# Fitting a nanobody to a Dabb family protein

How do you grip a surface that mixes charge with grease? This site on a Dabb family protein from Bacteroidota sets glutamates among leucine, isoleucine and proline along a helical stretch, with a strand nearby. A binder has to cover the nonpolar groups while leaving the polar ones with either water or a partner.

The target sequence is: MSIDLSKDGSSFVHHVFFYLKNPDNASAAEQLIDGLKKLTQVPTIQYYHIGLPAPTDRDVILGDYSISWLCLFKNLEEEEIYQSHPIHLKFIEECAHLWEKVEVFDSI

The starting nanobody (VHH) is: QLQLVESGGGLVQAGGSLRLSCTASGSTTTMGWFRQGPGKEREFVAVIRVLSGRTLYVDSVKGRFTISRDNAKNTLYLQMNSLKSEDTAVYYCAAIANNPLVKFYWGKGTRVTVSS

Structure prediction before any mutation:
């Protein structure tokens, strides 16, 4: 899947970093990834990426998170629709026990 | 620890109305109502985003239920009109706290019984 932000007007980036309670537990990571796969079905998501820390190690790189969830939305309103969407609410209900915290970077 | 305290449940005849309330002890980003009928799984009823005011309802309650919030009182409401026997359930207030944990907190529930 490719995205041309200059052409489509998609301009809201929602980037979430999950810090698992048990980052070395493969089952916990698998459960979160499975939950995120279901979350991709929210219709306002224009593009998504589910990632792990890359093998990079410069001092400026923050690599201590477990899983990265990147979304592109058309605008703030469509990200708000995502936040209230039943699929997203179900994701939080089923998966929030897996993480100790999240960090979120929203940009336009 | 976010705490949620519901009230307003009770016995009402079909066609009647009830208003549920839920007071939150702290800052929230999303608040909503879920319900669990006898022998059923808990189901989504309605949600409101605190800052934007955006609402969403399950289809079966659209036009009959209205979710709203009083920001000054940090209180969530569910106005339930034209109640049907199928609306009989324990109603749970739910919220996502405005903190890095990003999880649901749940009230203890308030029972609504709709008699025919």
């Amino acid at each position: 899947m490719s995205i041309d932000l200059s052409k489509d007007g998609s301009s809201f980036v929602h980037h979430v970093f999950f810090y698992l309670k048990n980052p070395d537990n493969a089952s916990a990571a698998e459960q979160l990834i499975d939950g995120l796969k279901k979350l991709t079905q929210v219709p306002t998501i224009q593009y998504y990426h589910i990632g792990l820390p890359a093998p990079t190690d410069r001092d400026v790189i923050l690599g201590d998170y477990s899983i990265s969830w990147l979304c592109l939305f058309k605008n703030l309103e469509e990200e708000e629709i995502y936040q209230s969407h039943p699929i997203h609410l179900k994701f939080i209900e089923e998966c929030a026990h897996l993480w100790e915290k999240v960090e979120v970077f929203d940009s336009i | 620890q976010l705490q949620l305290v519901e009230s307003g449940g009770g016995l009402v005849q079909a066609g009647g109305s009830l208003r549920l309330s839920c007071t939150a002890s702290g800052s929230t980003t999303t608040m909503g109502w879920f319900r669990q009928g006898p022998g059923k799984e808990r189901e989504f009823v309605a949600v409101i985003r605190v800052l934007s005011g955006r609402t969403l309802y399950v289809d079966s309650v659209k036009g009959r239920f209205t979710i709203s919030r009083d920001n000054a009182k940090n209180t969530l409401y569910l106005q339930m009109n034209s109640l049907k026997s199928e609306d009989t359930a324990v109603y749970y207030c739910a919220a996502i706290a405005n903190n890095p944990l990003v999880k649901f907190y749940w009230g203890k529930g308030t029972r609504v019984t709709v008699s025919s």

Every structure and outcome here is computed, and none is measured. Residues are numbered sequentially along each chain, not by an antibody scheme, and belong to the binder unless marked as the target's. Each trial makes replacements in the template, meaning the best design so far, and is judged against it.

## Trial 1: R49H

Does R49H affect how the nanobody binds the target?

Result: It seems to, as predicted binding weakens greatly. Arg49, in the second binding loop (CDR2), forms a salt bridge with target Glu80 and lies against target Gln83 and Ser84. The histidine variant cannot be placed reliably, perhaps because its shorter, mostly neutral side chain cannot maintain that bridge. The starting design remains the template.

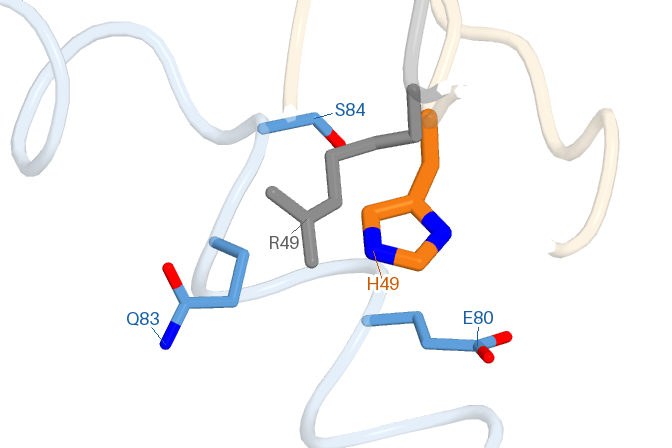
R49H beside target Glu80, Gln83 and Ser84, with the old side chain gray, the new one orange and target residues blue. Dashes in these pictures mark polar contacts in a single prediction; the discussion ignores those that don't recur across predictions.

## Trial 2: S52A/R54K

Would you expect S52A/R54K to loosen the binder's hold?

Result: Yes, the modelled hold is far looser. In CDR2, Ser52 hydrogen-bonds to target Glu80, while Arg54 pairs with target Glu77 and touches target Ile81. Alanine removes a hydroxyl and lysine reshapes a positive charge, but without a dependable structure the loss cannot be traced to either. Neither is kept.

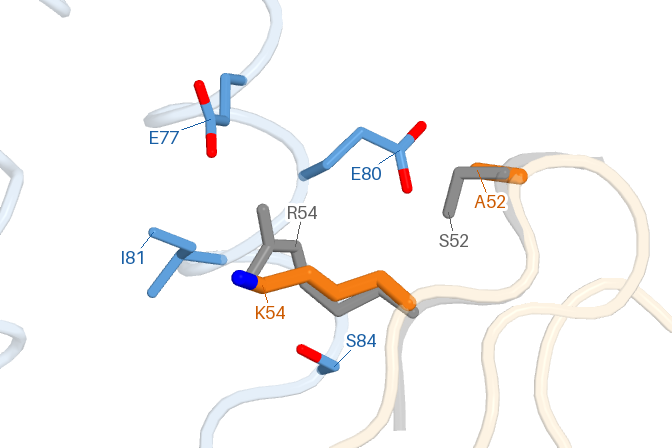
S52A/R54K with target Glu77, Glu80, Ile81 and Ser84.

## Trial 3: I96L

Would the I96L variant be a stronger or a weaker candidate?

Result: Much weaker, by prediction. Ile96, near the start of the third loop (CDR3), rests on target Ile92. Leucine is similarly greasy but branches farther from the backbone, and it leaves the binding arrangement uncertain. Shape therefore seems to matter here, and Ile96 stays.

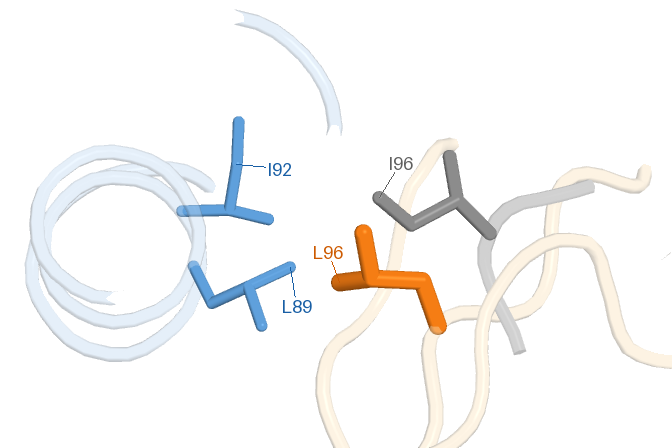
I96L near target Leu89 and Ile92.

## Trial 4: V47Q/L56I

How would you evaluate the effect of V47Q/L56I on affinity?

Result: Predicted affinity decreases sharply. At opposite ends of CDR2, Val47 meets target Ser84 and Leu89, and Leu56 meets target Pro86. No trustworthy complex emerges for the variant. The longer glutamine may crowd its neighbours, or isoleucine may fit the proline poorly. The template is unchanged.

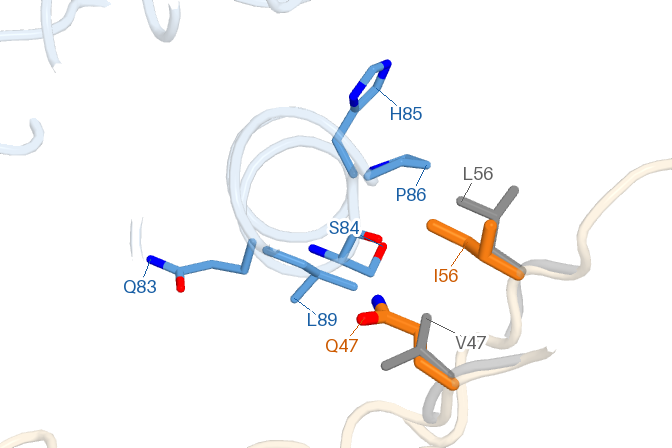
V47Q/L56I laid onto the template's pose, near target Ser84, Pro86 and Leu89.

## Trial 5: R49K

Should R49K be considered a gain-of-binding variant?

Result: No, it is predicted to lose a great deal of binding. Lysine keeps the positive charge that faces target Glu80, yet the binder's placement becomes unreliable. Charge alone appears insufficient, and arginine's reach and flat, hydrogen-bonding tip may also count. Arg49 stays.

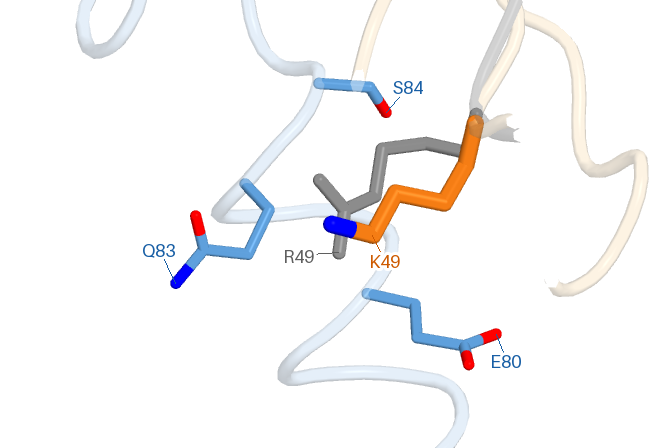
R49K with target Glu80, Gln83 and Ser84.

## Trial 6: R49P/V102I

What is the effect of R49P/V102I on binding?

Result: Negative, by a wide predicted margin. Proline cannot form Arg49's salt bridge and restricts the backbone, while isoleucine enlarges the binder's Val102 where CDR3 touches the target's own Val102. The variant has no clear docking position and is set aside. Earlier trials cast suspicion on R49P, although this pair does not isolate it.

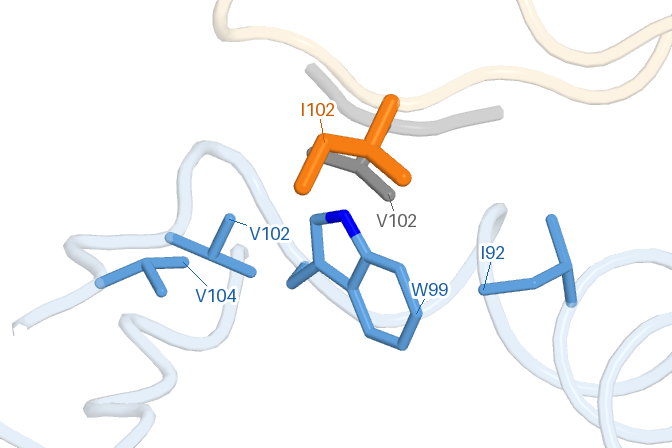
V102I among target Ile92, Trp99, Val102 and Val104.

## Trial 7: T30I/S52D

Does T30I/S52D change how the binder engages the target?

Result: Apparently so, since computed binding is far weaker. Thr30, in the first loop, only grazes target Leu89, and isoleucine adds bulk there. Aspartate at 52 would put a negative charge beside target Glu80. Repulsion is plausible, but the structure is too uncertain to confirm it, and either replacement could contribute. Both are dropped.

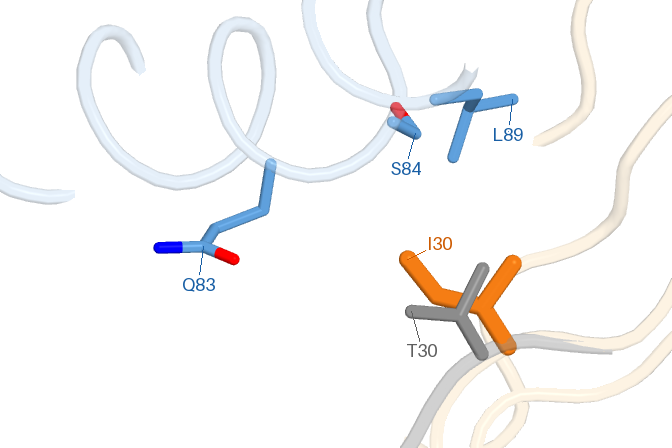
T30I near target Gln83, Ser84 and Leu89.

## Trial 8: P100I/L101G

Would you expect P100I/L101G to loosen the hold on the target?

Result: No, the predicted hold tightens, and this variant becomes the template. Both CDR3 positions retain their backbone hydrogen bonds, from 100 to target Val102 and from 101 to target Trp99. Ile100 also leans on target Lys101, whose long side chain offers nonpolar surface.

Removing proline and introducing glycine may let the loop settle more comfortably, though neither can be credited alone. The gain comes even though Lys103 now sits near the like charge of target Lys21.

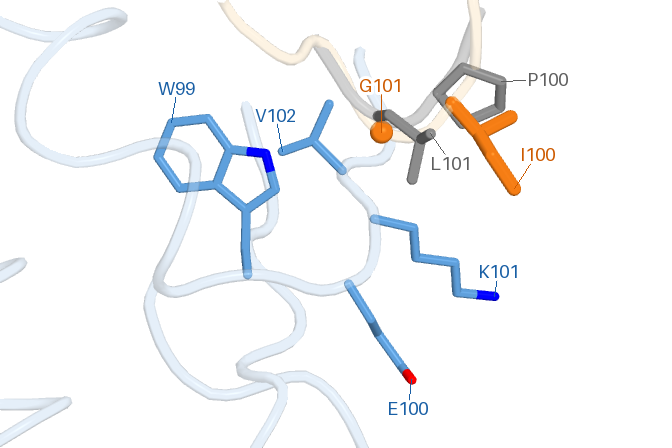
P100I/L101G alongside target Trp99, Glu100, Lys101 and Val102.

## Trial 9: S52R

Is the S52R variant a stronger or a weaker candidate?

Result: Neither, as it is predicted to be about equivalent. Serine's hydrogen bond to target Glu80 gives way to arginine lying against target Leu76 and Glu80. That bond seems dispensable, or else the new packing makes up for it. The template keeps Ser52.

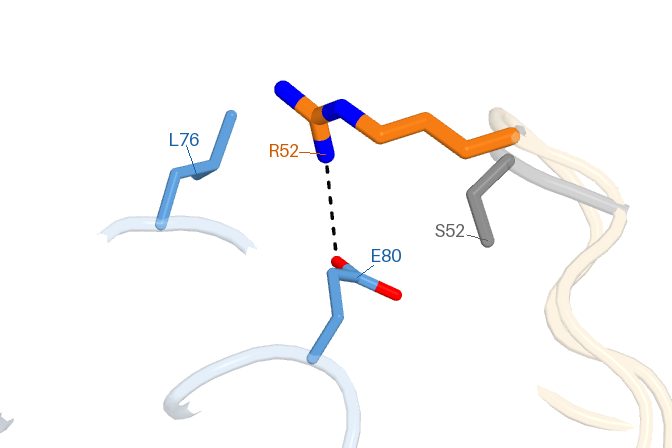
S52R beside target Leu76 and Glu80.

## Trial 10: R49L/L56F

What does R49L/L56F do to affinity?

Result: Computed affinity falls steeply. Leucine has no charge to continue Arg49's pairing with target Glu80, and phenylalanine puts a larger group where Leu56 meets target Pro86. No convincing arrangement is found, and the pair is discarded. The loss fits a need for arginine at 49, leaving the effect of Phe56 unknown.

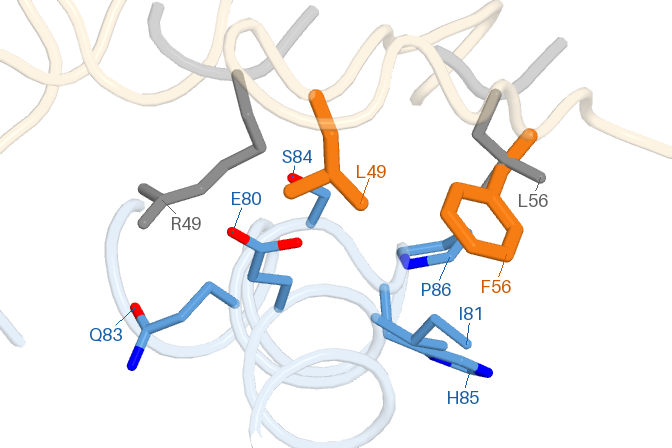
R49L/L56F with target Glu80, Gln83, Ser84 and Pro86.

## Trial 11: I96T

Does I96T count as a gain-of-binding replacement?

Result: No, it brings a large predicted loss. Threonine branches as isoleucine does, but offers target Ile92 a smaller, more polar partner, and the complex becomes poorly defined. Together with I96L, this suggests that both shape and nonpolar bulk matter. Ile96 is retained.

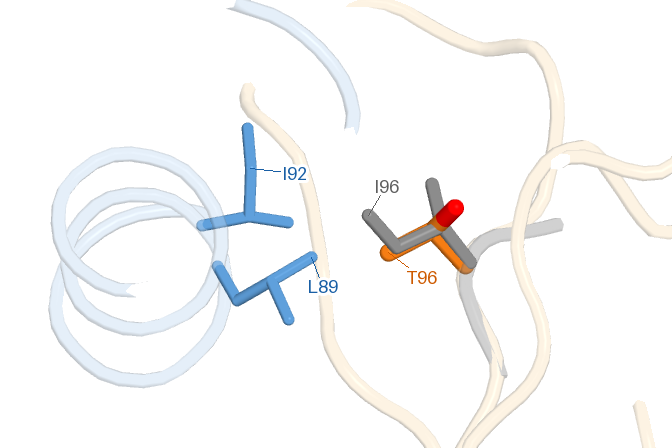
I96T laid onto the template's pose, near target Leu89 and Ile92.

## Trial 12: I96L/F104S

What is the effect of I96L/F104S on binding?

Result: Negative, and strongly so in the prediction. Ile96 and Phe104 both contact target Ile92, and Phe104 also reaches target Glu93. Serine removes the ring from this cluster, and the variant finds no secure placement. Since I96L already fares badly alone, serine's share is unclear. Neither is carried forward.

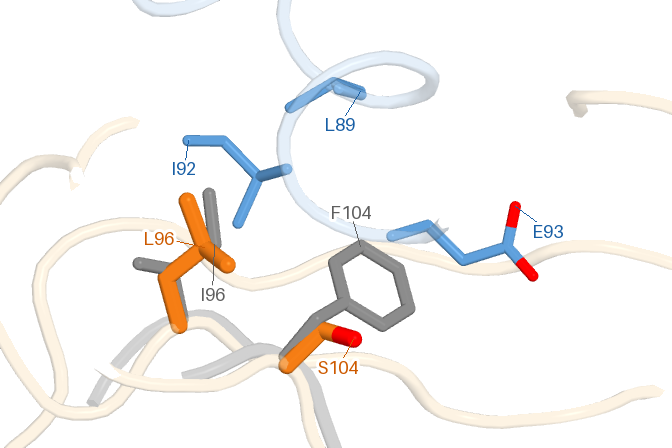
I96L/F104S laid onto the template's pose, with target Leu89, Ile92 and Glu93.

## Trial 13: V47Y/K103Q

Does V47Y/K103Q make a difference to binding?

Result: It seems to, with modelled binding far weaker. Tyrosine may be too large for Val47's place against target Ser84 and Leu89. In CDR3, Lys103 touches target Ala96 and hydrogen-bonds to the backbone of target Ala96 and Trp99, which glutamine may not reproduce. The variant's geometry is unresolved, so both explanations remain open. The template stands.

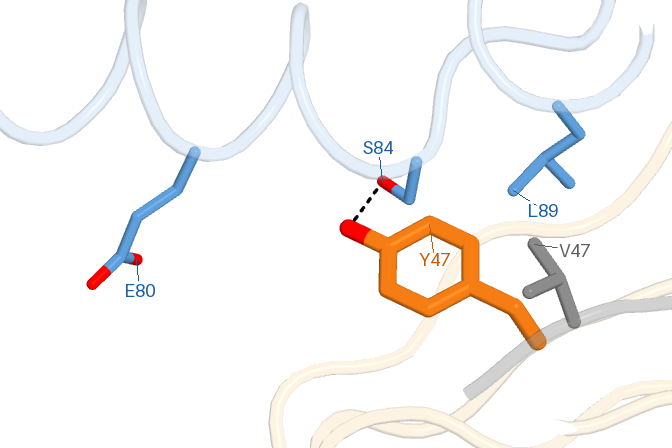
V47Y near target Glu80, Ser84 and Leu89.

## Trial 14: F104Y

Would you expect F104Y to loosen the nanobody's grip?

Result: Yes, the predicted grip loosens greatly. Tyrosine adds only a hydroxyl to the ring that lies on target Ile92 and Glu93, yet the binder can no longer be positioned with confidence. There may be no room or hydrogen-bond partner for that group. Phe104 stays.

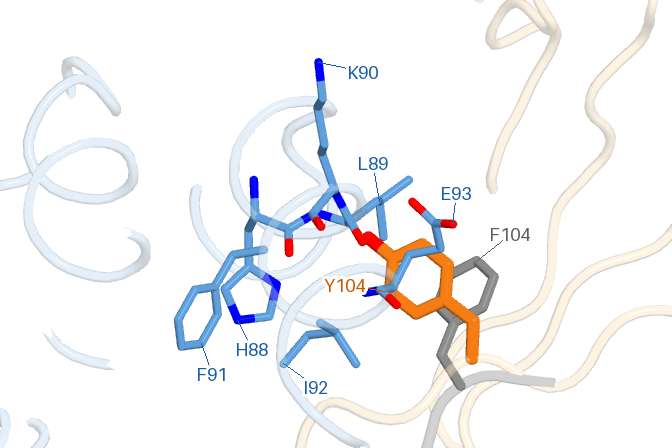
F104Y laid onto the template's pose, with target residues including Leu89, Ile92 and Glu93.

## Trial 15: K103G

Would K103G make a stronger or a weaker candidate?

Result: Far weaker, the prediction suggests. Glycine removes the positive charge near target Lys21, but also the side chain resting on target Ala96, and no reliable complex results. Lys103's packing and its hydrogen bonds to the target backbone probably outweigh any repulsion, though added flexibility could also hurt. Lys103 is kept.

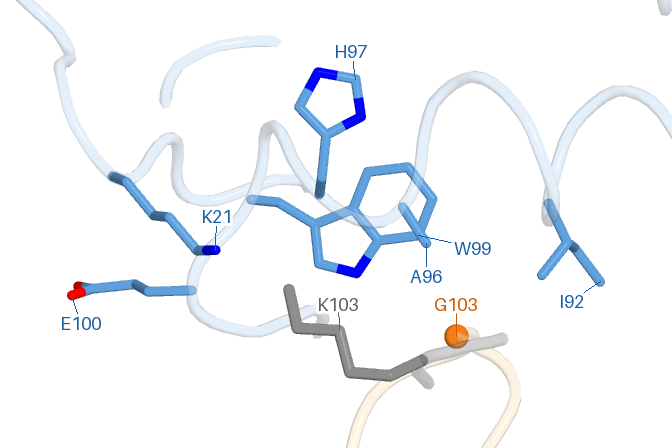
K103G with target Lys21, Ala96 and Trp99.

## Trial 16: R54F

How would you judge the effect of R54F on affinity?

Result: Predicted affinity increases greatly, and the variant becomes the template. Arg54 forms a salt bridge with target Glu77 and lies along target Glu80 and Ile81. Phenylalanine gives up the bridge and settles against target Ile81 and Ser84. Elsewhere, framework Phe34 gains contact with target Leu89, while Arg49 loses its contact with target Ser84.

A likely reading is that covering target Ile81 with a ring is worth more than a charge pair that must compete with water.

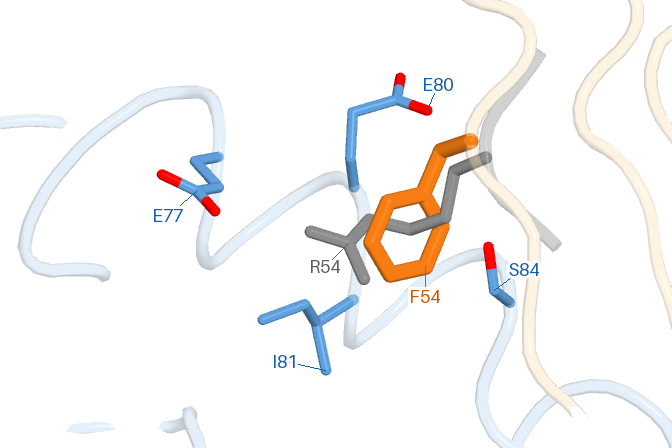
R54F among target Glu77, Glu80, Ile81 and Ser84.

## Trial 17: V102T

Should V102T be classed as a gain-of-binding variant?

Result: No, its computed effect is about neutral. The binder's Val102 makes nonpolar contact with target Val102, whereas the similarly sized threonine hydrogen-bonds to target Trp99. One interaction appears to substitute for the other. The template retains valine.

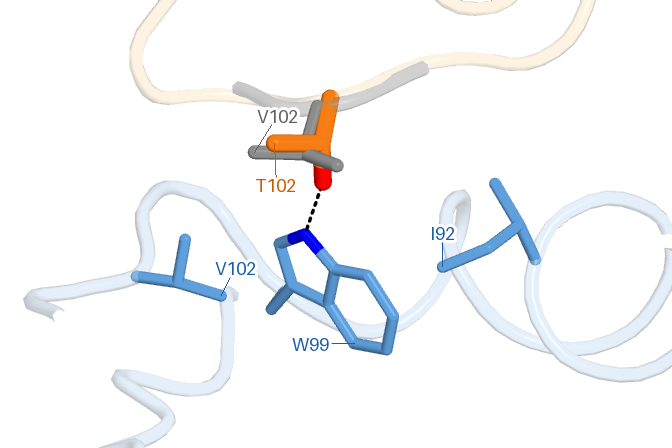
V102T near target Ile92, Trp99 and Val102.

## Trial 18: I100D/G101L

Which word describes the effect of I100D/G101L on binding?

Result: Negative, with a large predicted drop. Both backbone hydrogen bonds persist, Asp100 still touches target Lys101, and Leu101 adds contact with target Glu100, so the contacts do not explain the loss. Partly burying aspartate or giving up glycine's freedom may be costly, but the two are not separated. Ile100 and Gly101 stay.

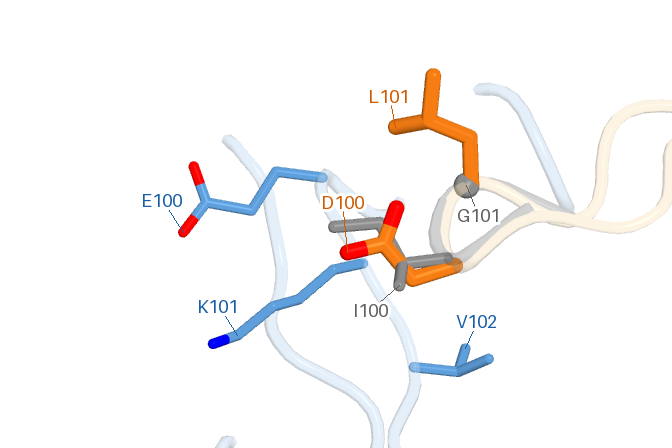
I100D/G101L alongside target Glu100, Lys101 and Val102.

## Trial 19: V47S

Does V47S affect how the binder binds the target?

Result: It does not appear to, as predicted binding is about the same. Serine trades valine's packing against target Ser84 and Leu89 for a hydrogen bond to the backbone of target Ser84. Thr30 also gains contact with target Leu89, and Leu56 with target His85. These changes seem to balance, and Val47 remains in the template.

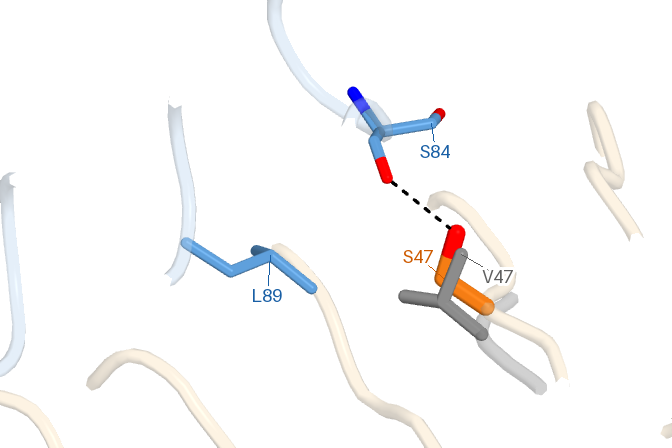
V47S beside target Ser84 and Leu89.

## What this target asks of a binder

The best design carries R54F/P100I/L101G. It has a confidently modelled interface and is predicted to bind far better than the start.

Its sequence is: QLQLVESGGGLVQAGGSLRLSCTASGSTTTMGWFRQGPGKEREFVAVIRVLSGFTLYVDSVKGRFTISRDNAKNTLYLQMNSLKSEDTAVYYCAAIANNIGVKFYWGKGTRVTVSS

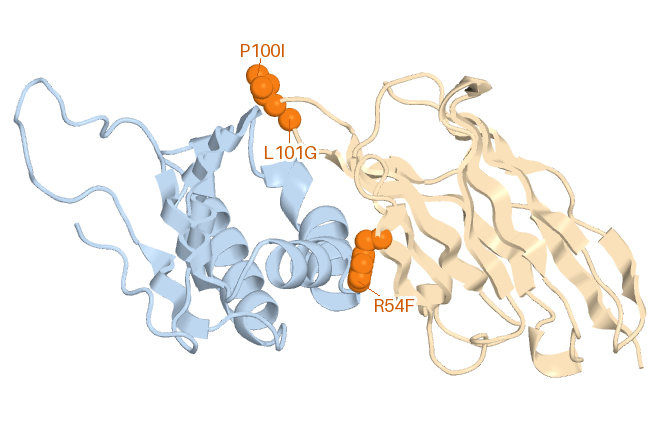
The whole final complex, with the target pale blue, the binder pale orange and the side chains that differ from the start as orange spheres.

Around target Glu80 and Ile81, the predictions favor one well-placed charge beside a nonpolar ring. Arg49 supplies the salt bridge, and even lysine is a poor substitute, while position 54 does much better with phenylalanine than with arginine. Position 52 accepts serine or arginine. Position 47 accepts the small valine or serine, with larger residues faring badly, though only tried in pairs.

Around target Leu89, Ile92 and Glu93, the predictions favor closely fitted nonpolar side chains. Ile96 and Phe104 are sensitive even to conservative replacements, so avoid shifting the branch at 96 or introducing a hydroxyl at either. Phe34, Phe44 and Trp106 complete this surface, although no trial varies them.

Along the target strand, the predictions favor Ile100 with Gly101, hydrogen-bonded through their backbones, and either valine or threonine at 102. Avoid the Asp100 and Leu101 combination, and keep Lys103 despite the like charge nearby. Across the site, weigh each charged residue by all of its contacts and by what else could fill its place.